A lone phenylalanine sits among the leucines and methionines of a largely helical site, with charged residues around its edges. The site belongs to our target, an HTH hxlR-type domain-containing protein from Bacteroidota.

Here is the target: MTERKTSSTNYRNQSFLEEKCSLNELLDLVSKRWFSDVLFCIQEGNNRFKLIKDDLKYISDTILSDRLKLLERYGLITRTDFDEIPPKVEYSLTDKGEELSGLLGQMCDFSDTLMAKIDTRAKAAALNT

And here is the 67-residue starting minibinder: SMEALLRKSVRKIEEEFDFELTDEERERLEQILRRIFDFFGGDPGRAEEVLEFFEKFLVKFFRRRRQ

The predicted pose of the binder on its target:
């Protein structure tokens, strides 16, 4: 008898990935190992399972399959089966996937700037010793 | 305000890496974090949570590059 208190708000407030705690679910997805690596790999043009696997080198088939399913489930990539012989399946970023990959890439690029400054400071400190 | 929260996040990142960013670098990082906040729903009531998550995410990227 108590479910109705939040029904309309729940149906209305869910957007990017949908449902009630969508922020927590999206943050949990972003925290998974290999998540950003797979996303960047597809952005760079590695659009088939084997190409992604070869680029990332150490990822298992099970983990890569899981990451691709989650990325598709949350609307960050699309999977296109071309129904060809031999089988052809391609992955591509959605608009949201492109946006997220771009944002995370800017963070990575910023991190590279910090690394360059720290390496320079460490070299300077070593010379003074 | 959102600007105050962004400055707080940038200051935390400077403290974590123990060096000072230029004004241009601070502004760039604030813009990145603001766009991230907007991507994750833009809810002011959860801004600190989202920003703290991505502060830690940046540190994680940084450590991976050092290896």
């Amino acid at each position: 008898m108590t479910e109705r208190k939040t029904s309309s708000t729940n149906y209305r407030n869910q957007s990017f990935l949908e449902e009630k705690c969508s922020l927590n679910e999206l943050l949990d997805l972003v925290s998974k190992r290999w998540f950003s690596d797979v996303l960047f790999c597809i952005q760079e043009g590695n659009n088939r399972f084997k190409l992604i696997k070869d680029d990332l080198k150490y990822i298992s088939d099970t983990i890569l399959s899981d990451r691709l399913k989650l990325l598709e489930r949350y609307g960050l990539i699309t999977r296109t089966d071309f129904d060809e012989i031999p089988p052809k399946v391609e992955y591509s970023l959605t608009d949201k996937g492109e946006e997220l990959s771009g944002l995370l890439g800017q963070m990575c690029d910023f991190s590279d700037t910090l690394m360059a400054k720290i390496d320079t400071r460490a070299k300077a400190a070593a010379l003074n010793t | 305000s959102m600007e105050a929260l962004l400055r707080k996040s940038v200051r935390k990142i400077e403290e974590e890496f123990d060096f000072e960013l230029t004004d241009e670098e601070r502004e760039r990082l604030e813009q990145i974090l603001r766009r991230i906040f907007d991507f994750f729903g833009g809810d002011p009531g959860r801004a600190e949570e989202v920003l703290e998550f991505f502060e830690k995410f940046l540190v994680k990227f940084f450590r991976r590059r050092r290896q």

Every structure and binding effect here was predicted, and none was measured. Each trial made replacements in the template, the best binder up to that point.

## Trial 1: R28L+F39N+V50L

For R28L+F39N+V50L, predicted affinity was far lower than the template's. Binder R28 had rested on target F110, F39 on target K96, E99, L100 and L103, and V50 on target L23. The variant could not be placed reliably, so its contacts offered no explanation. The template stayed.

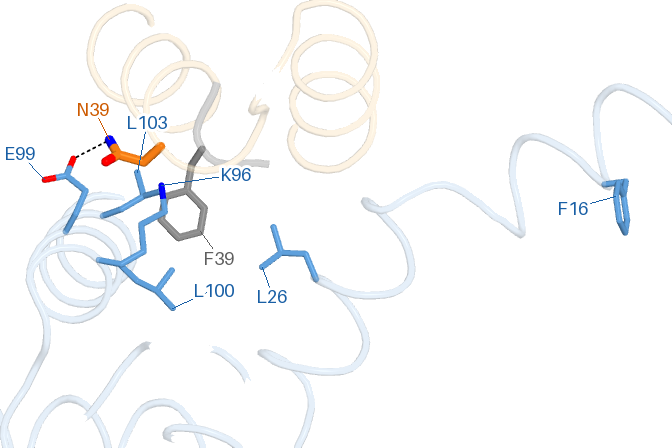
F39N near target K96, E99, L100 and L103, with the old side chain gray, the new one orange and target residues blue. Each close-up shows one of several predicted models, with close polar atoms joined by dashes; a bond that most other predictions lack is treated as absent in the text.

## Trial 2: T22W+F39I

Put simply, T22W+F39I made the modelled binder stick less tightly. Binder loop position 22 only grazed target K117, before and after. In helix 2, I39 kept phenylalanine's four partners, although binder R66 left target M115. Neither replacement could be singled out, and both were dropped.

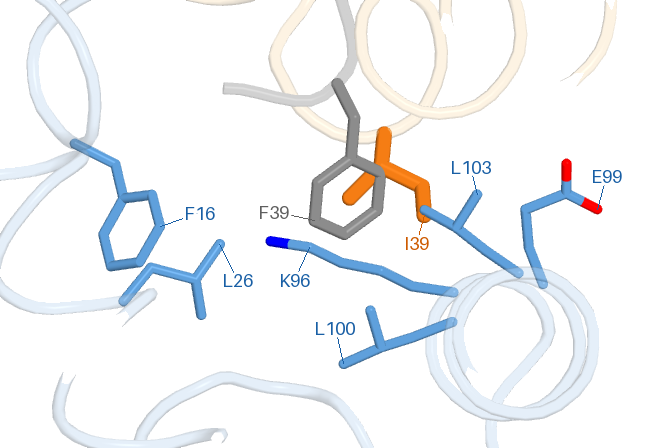
F39I beside target K96, E99, L100 and L103.

## Trial 3: D18W

D18W left the predicted hold on the target about as it was. This binder loop residue made a backbone hydrogen bond to target R121 either way, which probably explained why such a different side chain was tolerated. The template stood.

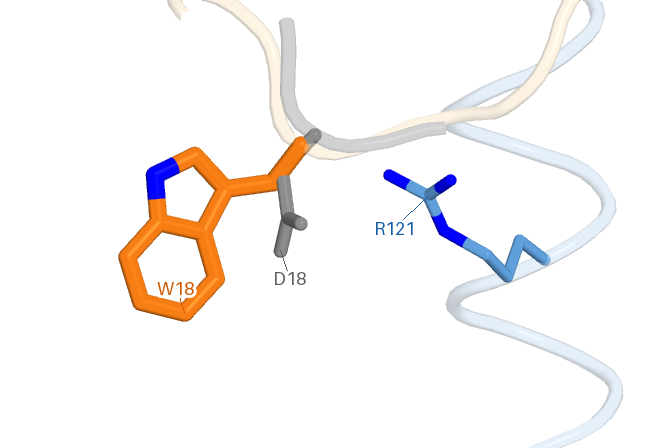
D18W next to target R121.

## Trial 4: E20D+F61M+R65V

With E20D+F61M+R65V, the template was roughly matched in predicted binding. In the binder's loop, D20 gained a backbone hydrogen bond to target K117. In helix 3, position 61 moved from target F40 to C108, while position 65 traded a salt bridge with target D112 for packing against M115. These exchanges may have cancelled out, and none was kept.

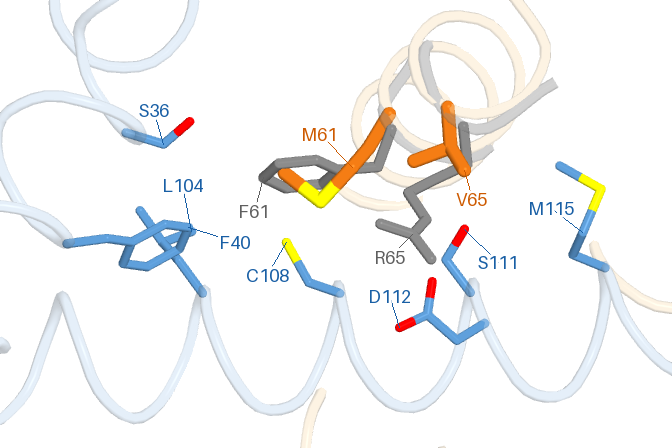
F61M+R65V with target F40, C108, D112 and M115.

## Trial 5: V50D+R66M

The V50D+R66M variant outperformed the template in computed binding. Both positions lay in binder helix 3. D50 gave up valine's contact with target L23, whereas M66 reached target L114, M115 and I118, where arginine had met only M115. A flexible, nonpolar methionine plausibly suited that greasy patch, but the replacements came together and the whole binder shifted. This became the template.

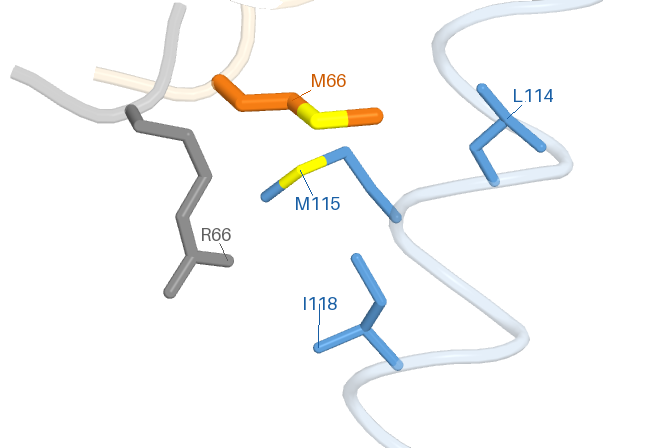
R66M against target L114, M115 and I118, with the old binder laid onto the new pose.

## Trial 6: E25T+F61S

Expected affinity for E25T+F61S was far below the template's. Binder E25 had lain against target F110 and formed a salt bridge with K117, while binder F61 had covered target M107. Short, neutral, polar side chains probably could do neither job, though no trustworthy pose emerged to check this. The pair was discarded.

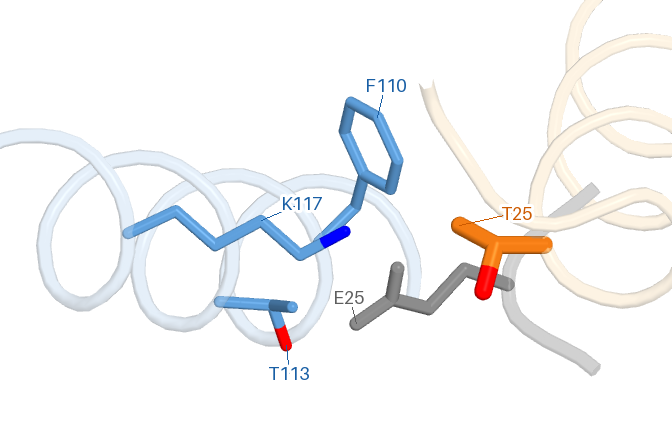
E25T near target F110, T113 and K117.

## Trial 7: F57Y+F61R+R65P

F57Y+F61R+R65P made the binder stick much less tightly in the prediction. Binder Y57 kept target L27 and hydrogen-bonded to S31, but lost L23 and M107. As the pose shifted, binder positions 61 and 65 lost all steady contact, including the salt bridge to target D112. Charge beside a nonpolar surface, or proline within helix 3, could have contributed. Nothing was carried forward.

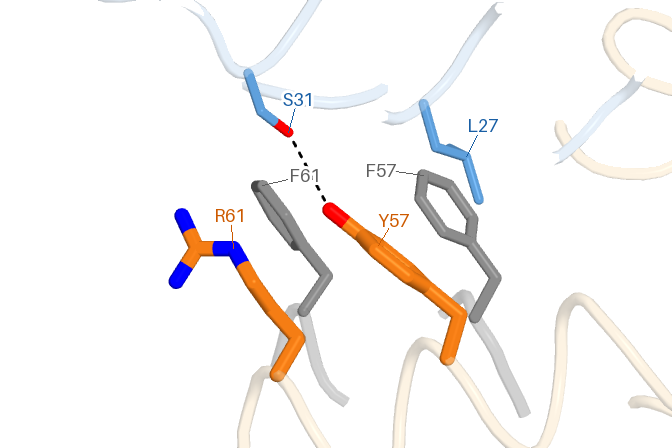
F57Y+F61R near target L27 and S31, with the old binder laid onto the new pose.

## Trial 8: I32W+F39M+R65Y

I32W+F39M+R65Y left the modelled hold far looser. Binder W32 hydrogen-bonded to the backbone of target L103 but lost Q106 and F110, and binder M39 exchanged target K96 for L103. Binder Y65 offered target D112 a hydrogen bond in place of a salt bridge. Losing that charge pair may have mattered, although trial 4 had tolerated it. The template remained.

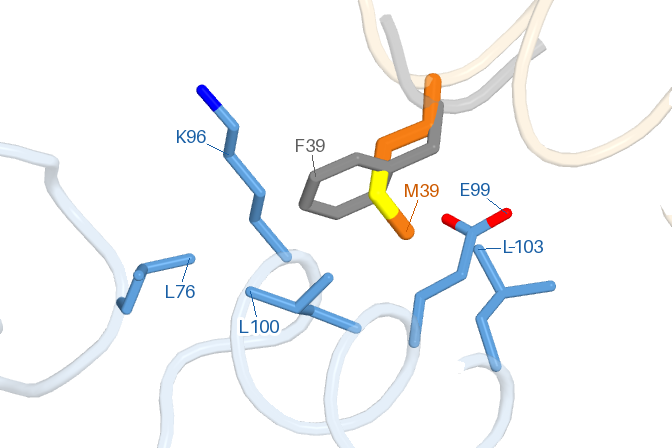
F39M among target K96, E99, L100 and L103.

## Trial 9: L21Y+I32W+F39Q

With L21Y+I32W+F39Q in place, the template was about equalled as a predicted binder. In a shifted pose, binder position 21 moved from target F110 to T113, and Q39 lost target L100 but made a backbone hydrogen bond to K96. This time W32 retained target Q106, M107 and F110, so tryptophan could apparently fit in some settings. The template was unchanged.

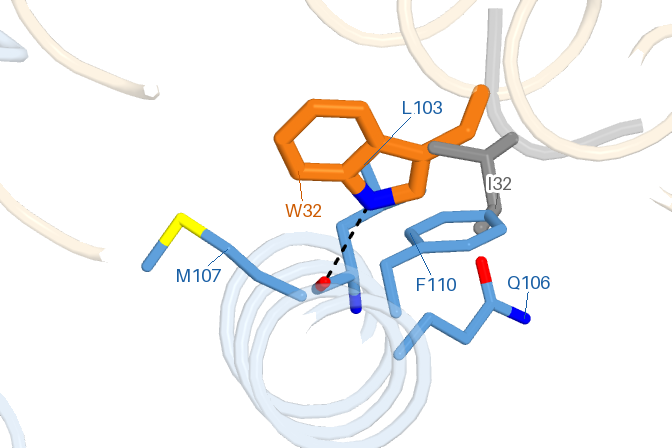
I32W with target L103, Q106, M107 and F110.

## Trial 10: F40I

The F40I variant's computed binding paralleled the template's. This residue of binder helix 2 switched from target L26 to L23, one leucine for another, suggesting that nonpolar contact sufficed without a ring. The template kept phenylalanine.

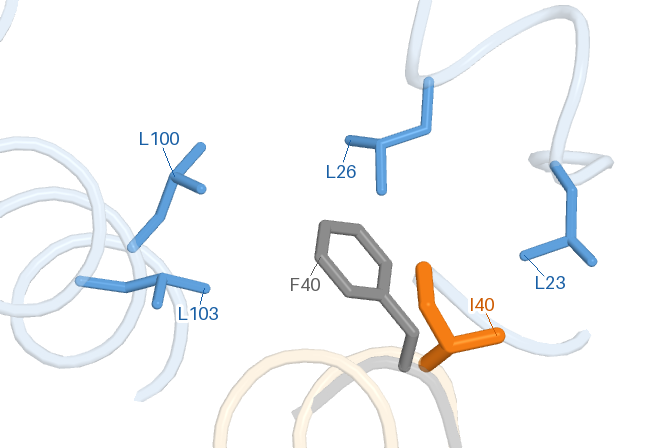
F40I beside target L23, L26, L100 and L103.

## Trial 11: R28N+F53I+F61V

For R28N+F53I+F61V, predicted affinity was similar to the template's. Binder N28 stayed on target F110, its hydrogen bond moving from T113 to Q106. Binder I53 and V61 still met target L23 and M107 respectively, so smaller nonpolar groups seemed adequate. None was adopted.

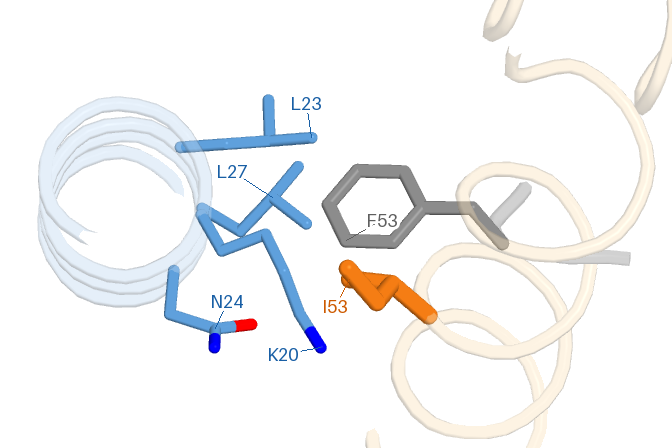
F53I near target L23, N24 and L27.

## Trial 12: I32H

Quite simply, I32H made the modelled binder stick less tightly. In binder helix 2, isoleucine had touched target Q106, M107 and F110, and histidine lost M107. Nearby, binder L21 left target F110, and binder R28 lost its hydrogen bond to target T113. A polar ring probably suited this greasy spot poorly, and isoleucine stayed.

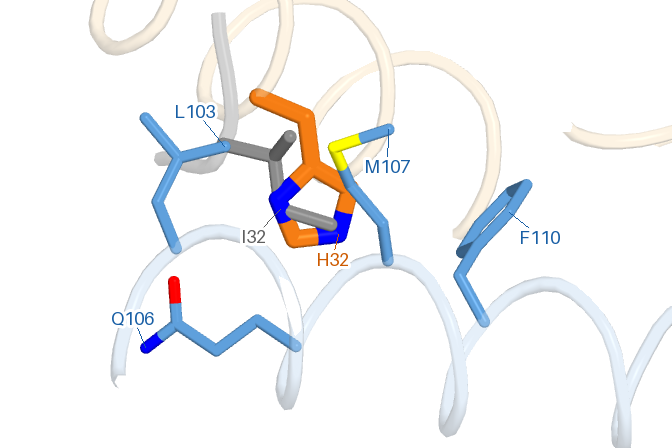
I32H facing target Q106, M107 and F110.

## Trial 13: F19V+D50N+F53E

F19V+D50N+F53E left the predicted hold tighter. In the binder's loop, V19 reached target L114, K117 and I118, where phenylalanine had met only L114, and binder F17 gained target L114 and I118. In helix 3, N50 just brushed target L23, while E53 left it and skimmed N24 and L27. The smaller valine may have let the loop settle, though its effect was not isolated. All three entered the template.

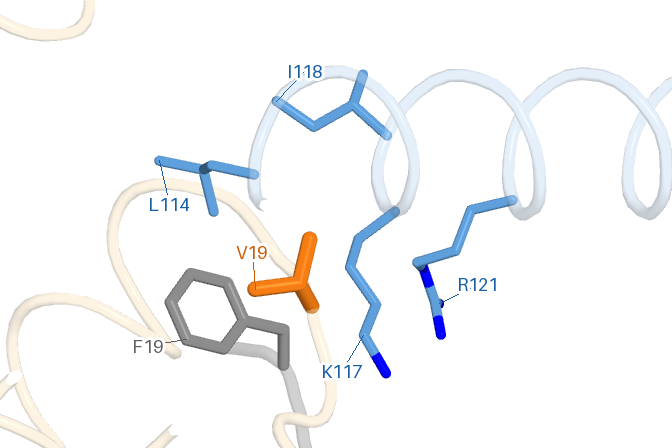
F19V with target L114, K117, I118 and R121.

## Trial 14: F17L+E20D+E25D

When F17L+E20D+E25D went in, the template was roughly matched in computed binding. Binder L17 barely reached target L114, and D20 lost the backbone hydrogen bond to target K117. Binder D25 preserved the salt bridge to K117 and leaned on target F110, which perhaps offset those losses. The template stood.

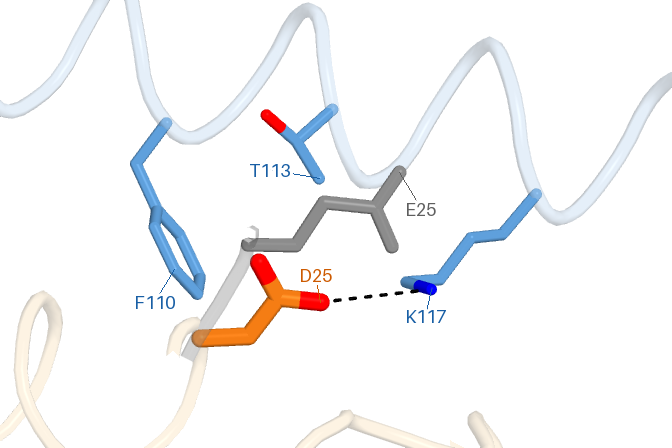
E25D beside target F110, T113 and K117.

## Trial 15: V19F+F57I+R64N

The V19F+F57I+R64N variant underperformed the template in predicted binding. Binder F19 exchanged target K117 for R121, and neighbouring F17 lost target I118. Binder I57 kept target L27 but lost V30 and M107, while N64 dropped a hydrogen bond to the backbone of target S31. Any of these could have contributed, and none was retained.

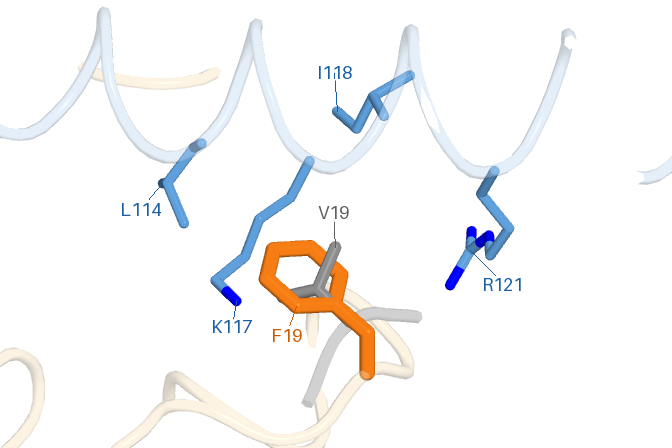
V19F with target L114, K117, I118 and R121.

## Trial 16: F54I

F54I had higher predicted affinity than the template. In binder helix 3, phenylalanine had touched target L23 and L27. Isoleucine touched only L23, which binder N50 now also met, while binder V19 and E20 lost contacts with target K117. The smaller side chain may have seated the helix better, though the contacts alone did not explain the gain. This became the template.

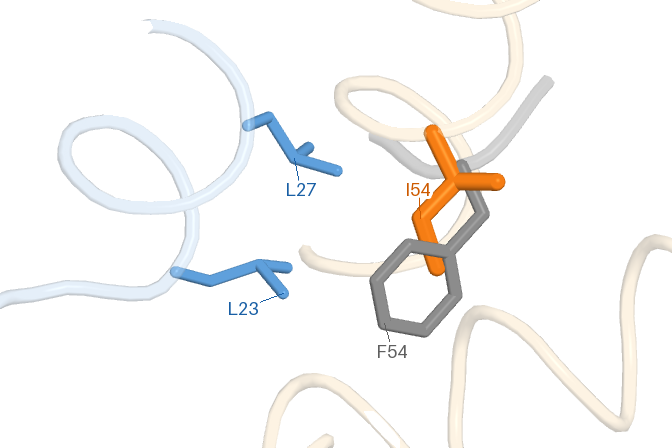
F54I next to target L23 and L27.

## Trial 17: D18E+N50D+M66L

With D18E+N50D+M66L, the binder was expected to stick much as before. Binder E18 kept the backbone hydrogen bond and salt bridge to target R121, and D50 stayed against target L23. Binder L66 lost target L114 but held M115 and I118. These conservative replacements largely preserved the interface, and were not taken up.

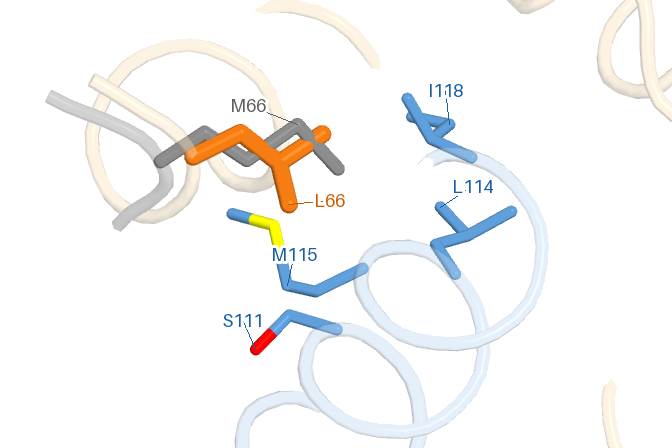
M66L against target L114, M115 and I118.

## What the target wants

The best design overall came from trial 16. It carried F19V+V50N+F53E+F54I+R66M relative to the start, and its predicted binding was far better, with a confidently modelled interface.

Here is its sequence: SMEALLRKSVRKIEEEFDVELTDEERERLEQILRRIFDFFGGDPGRAEENLEEIEKFLVKFFRRRMQ

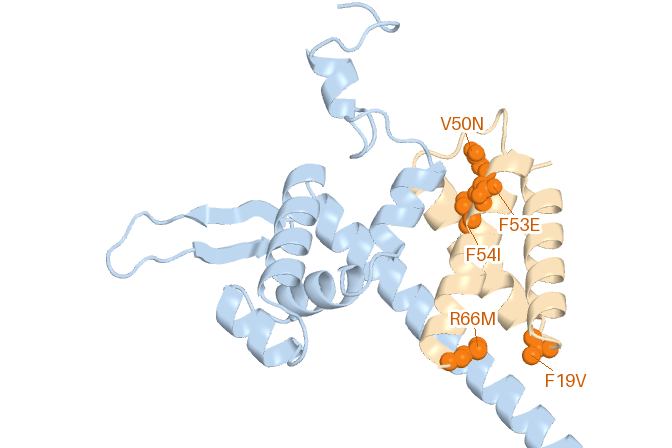
The final complex, with the target pale blue, the binder pale orange and side chains that differ from the start as orange spheres.

So what did the predictions favor? At the centre, they favored nonpolar side chains: binder L21, L29, I32 and F62 around target F110, and binder I36, F57, L58 and F61 against target M107. On one flank, binder F40 and a compact I54 met target L23. On the other, binder F17, V19 and M66 covered the patch around target L114, although V19 and M66 each arrived alongside other replacements.

At the rim, the favored design paired opposite charges, with acids at binder positions 18 and 25 for target R121 and K117, and arginine at binder position 65 for target D112.

The clearest thing to avoid was histidine at binder position 32. More tentatively, since these came in groups, the predictions argued against replacing binder F57, removing the acid at 25, making 61 polar or putting proline at 65.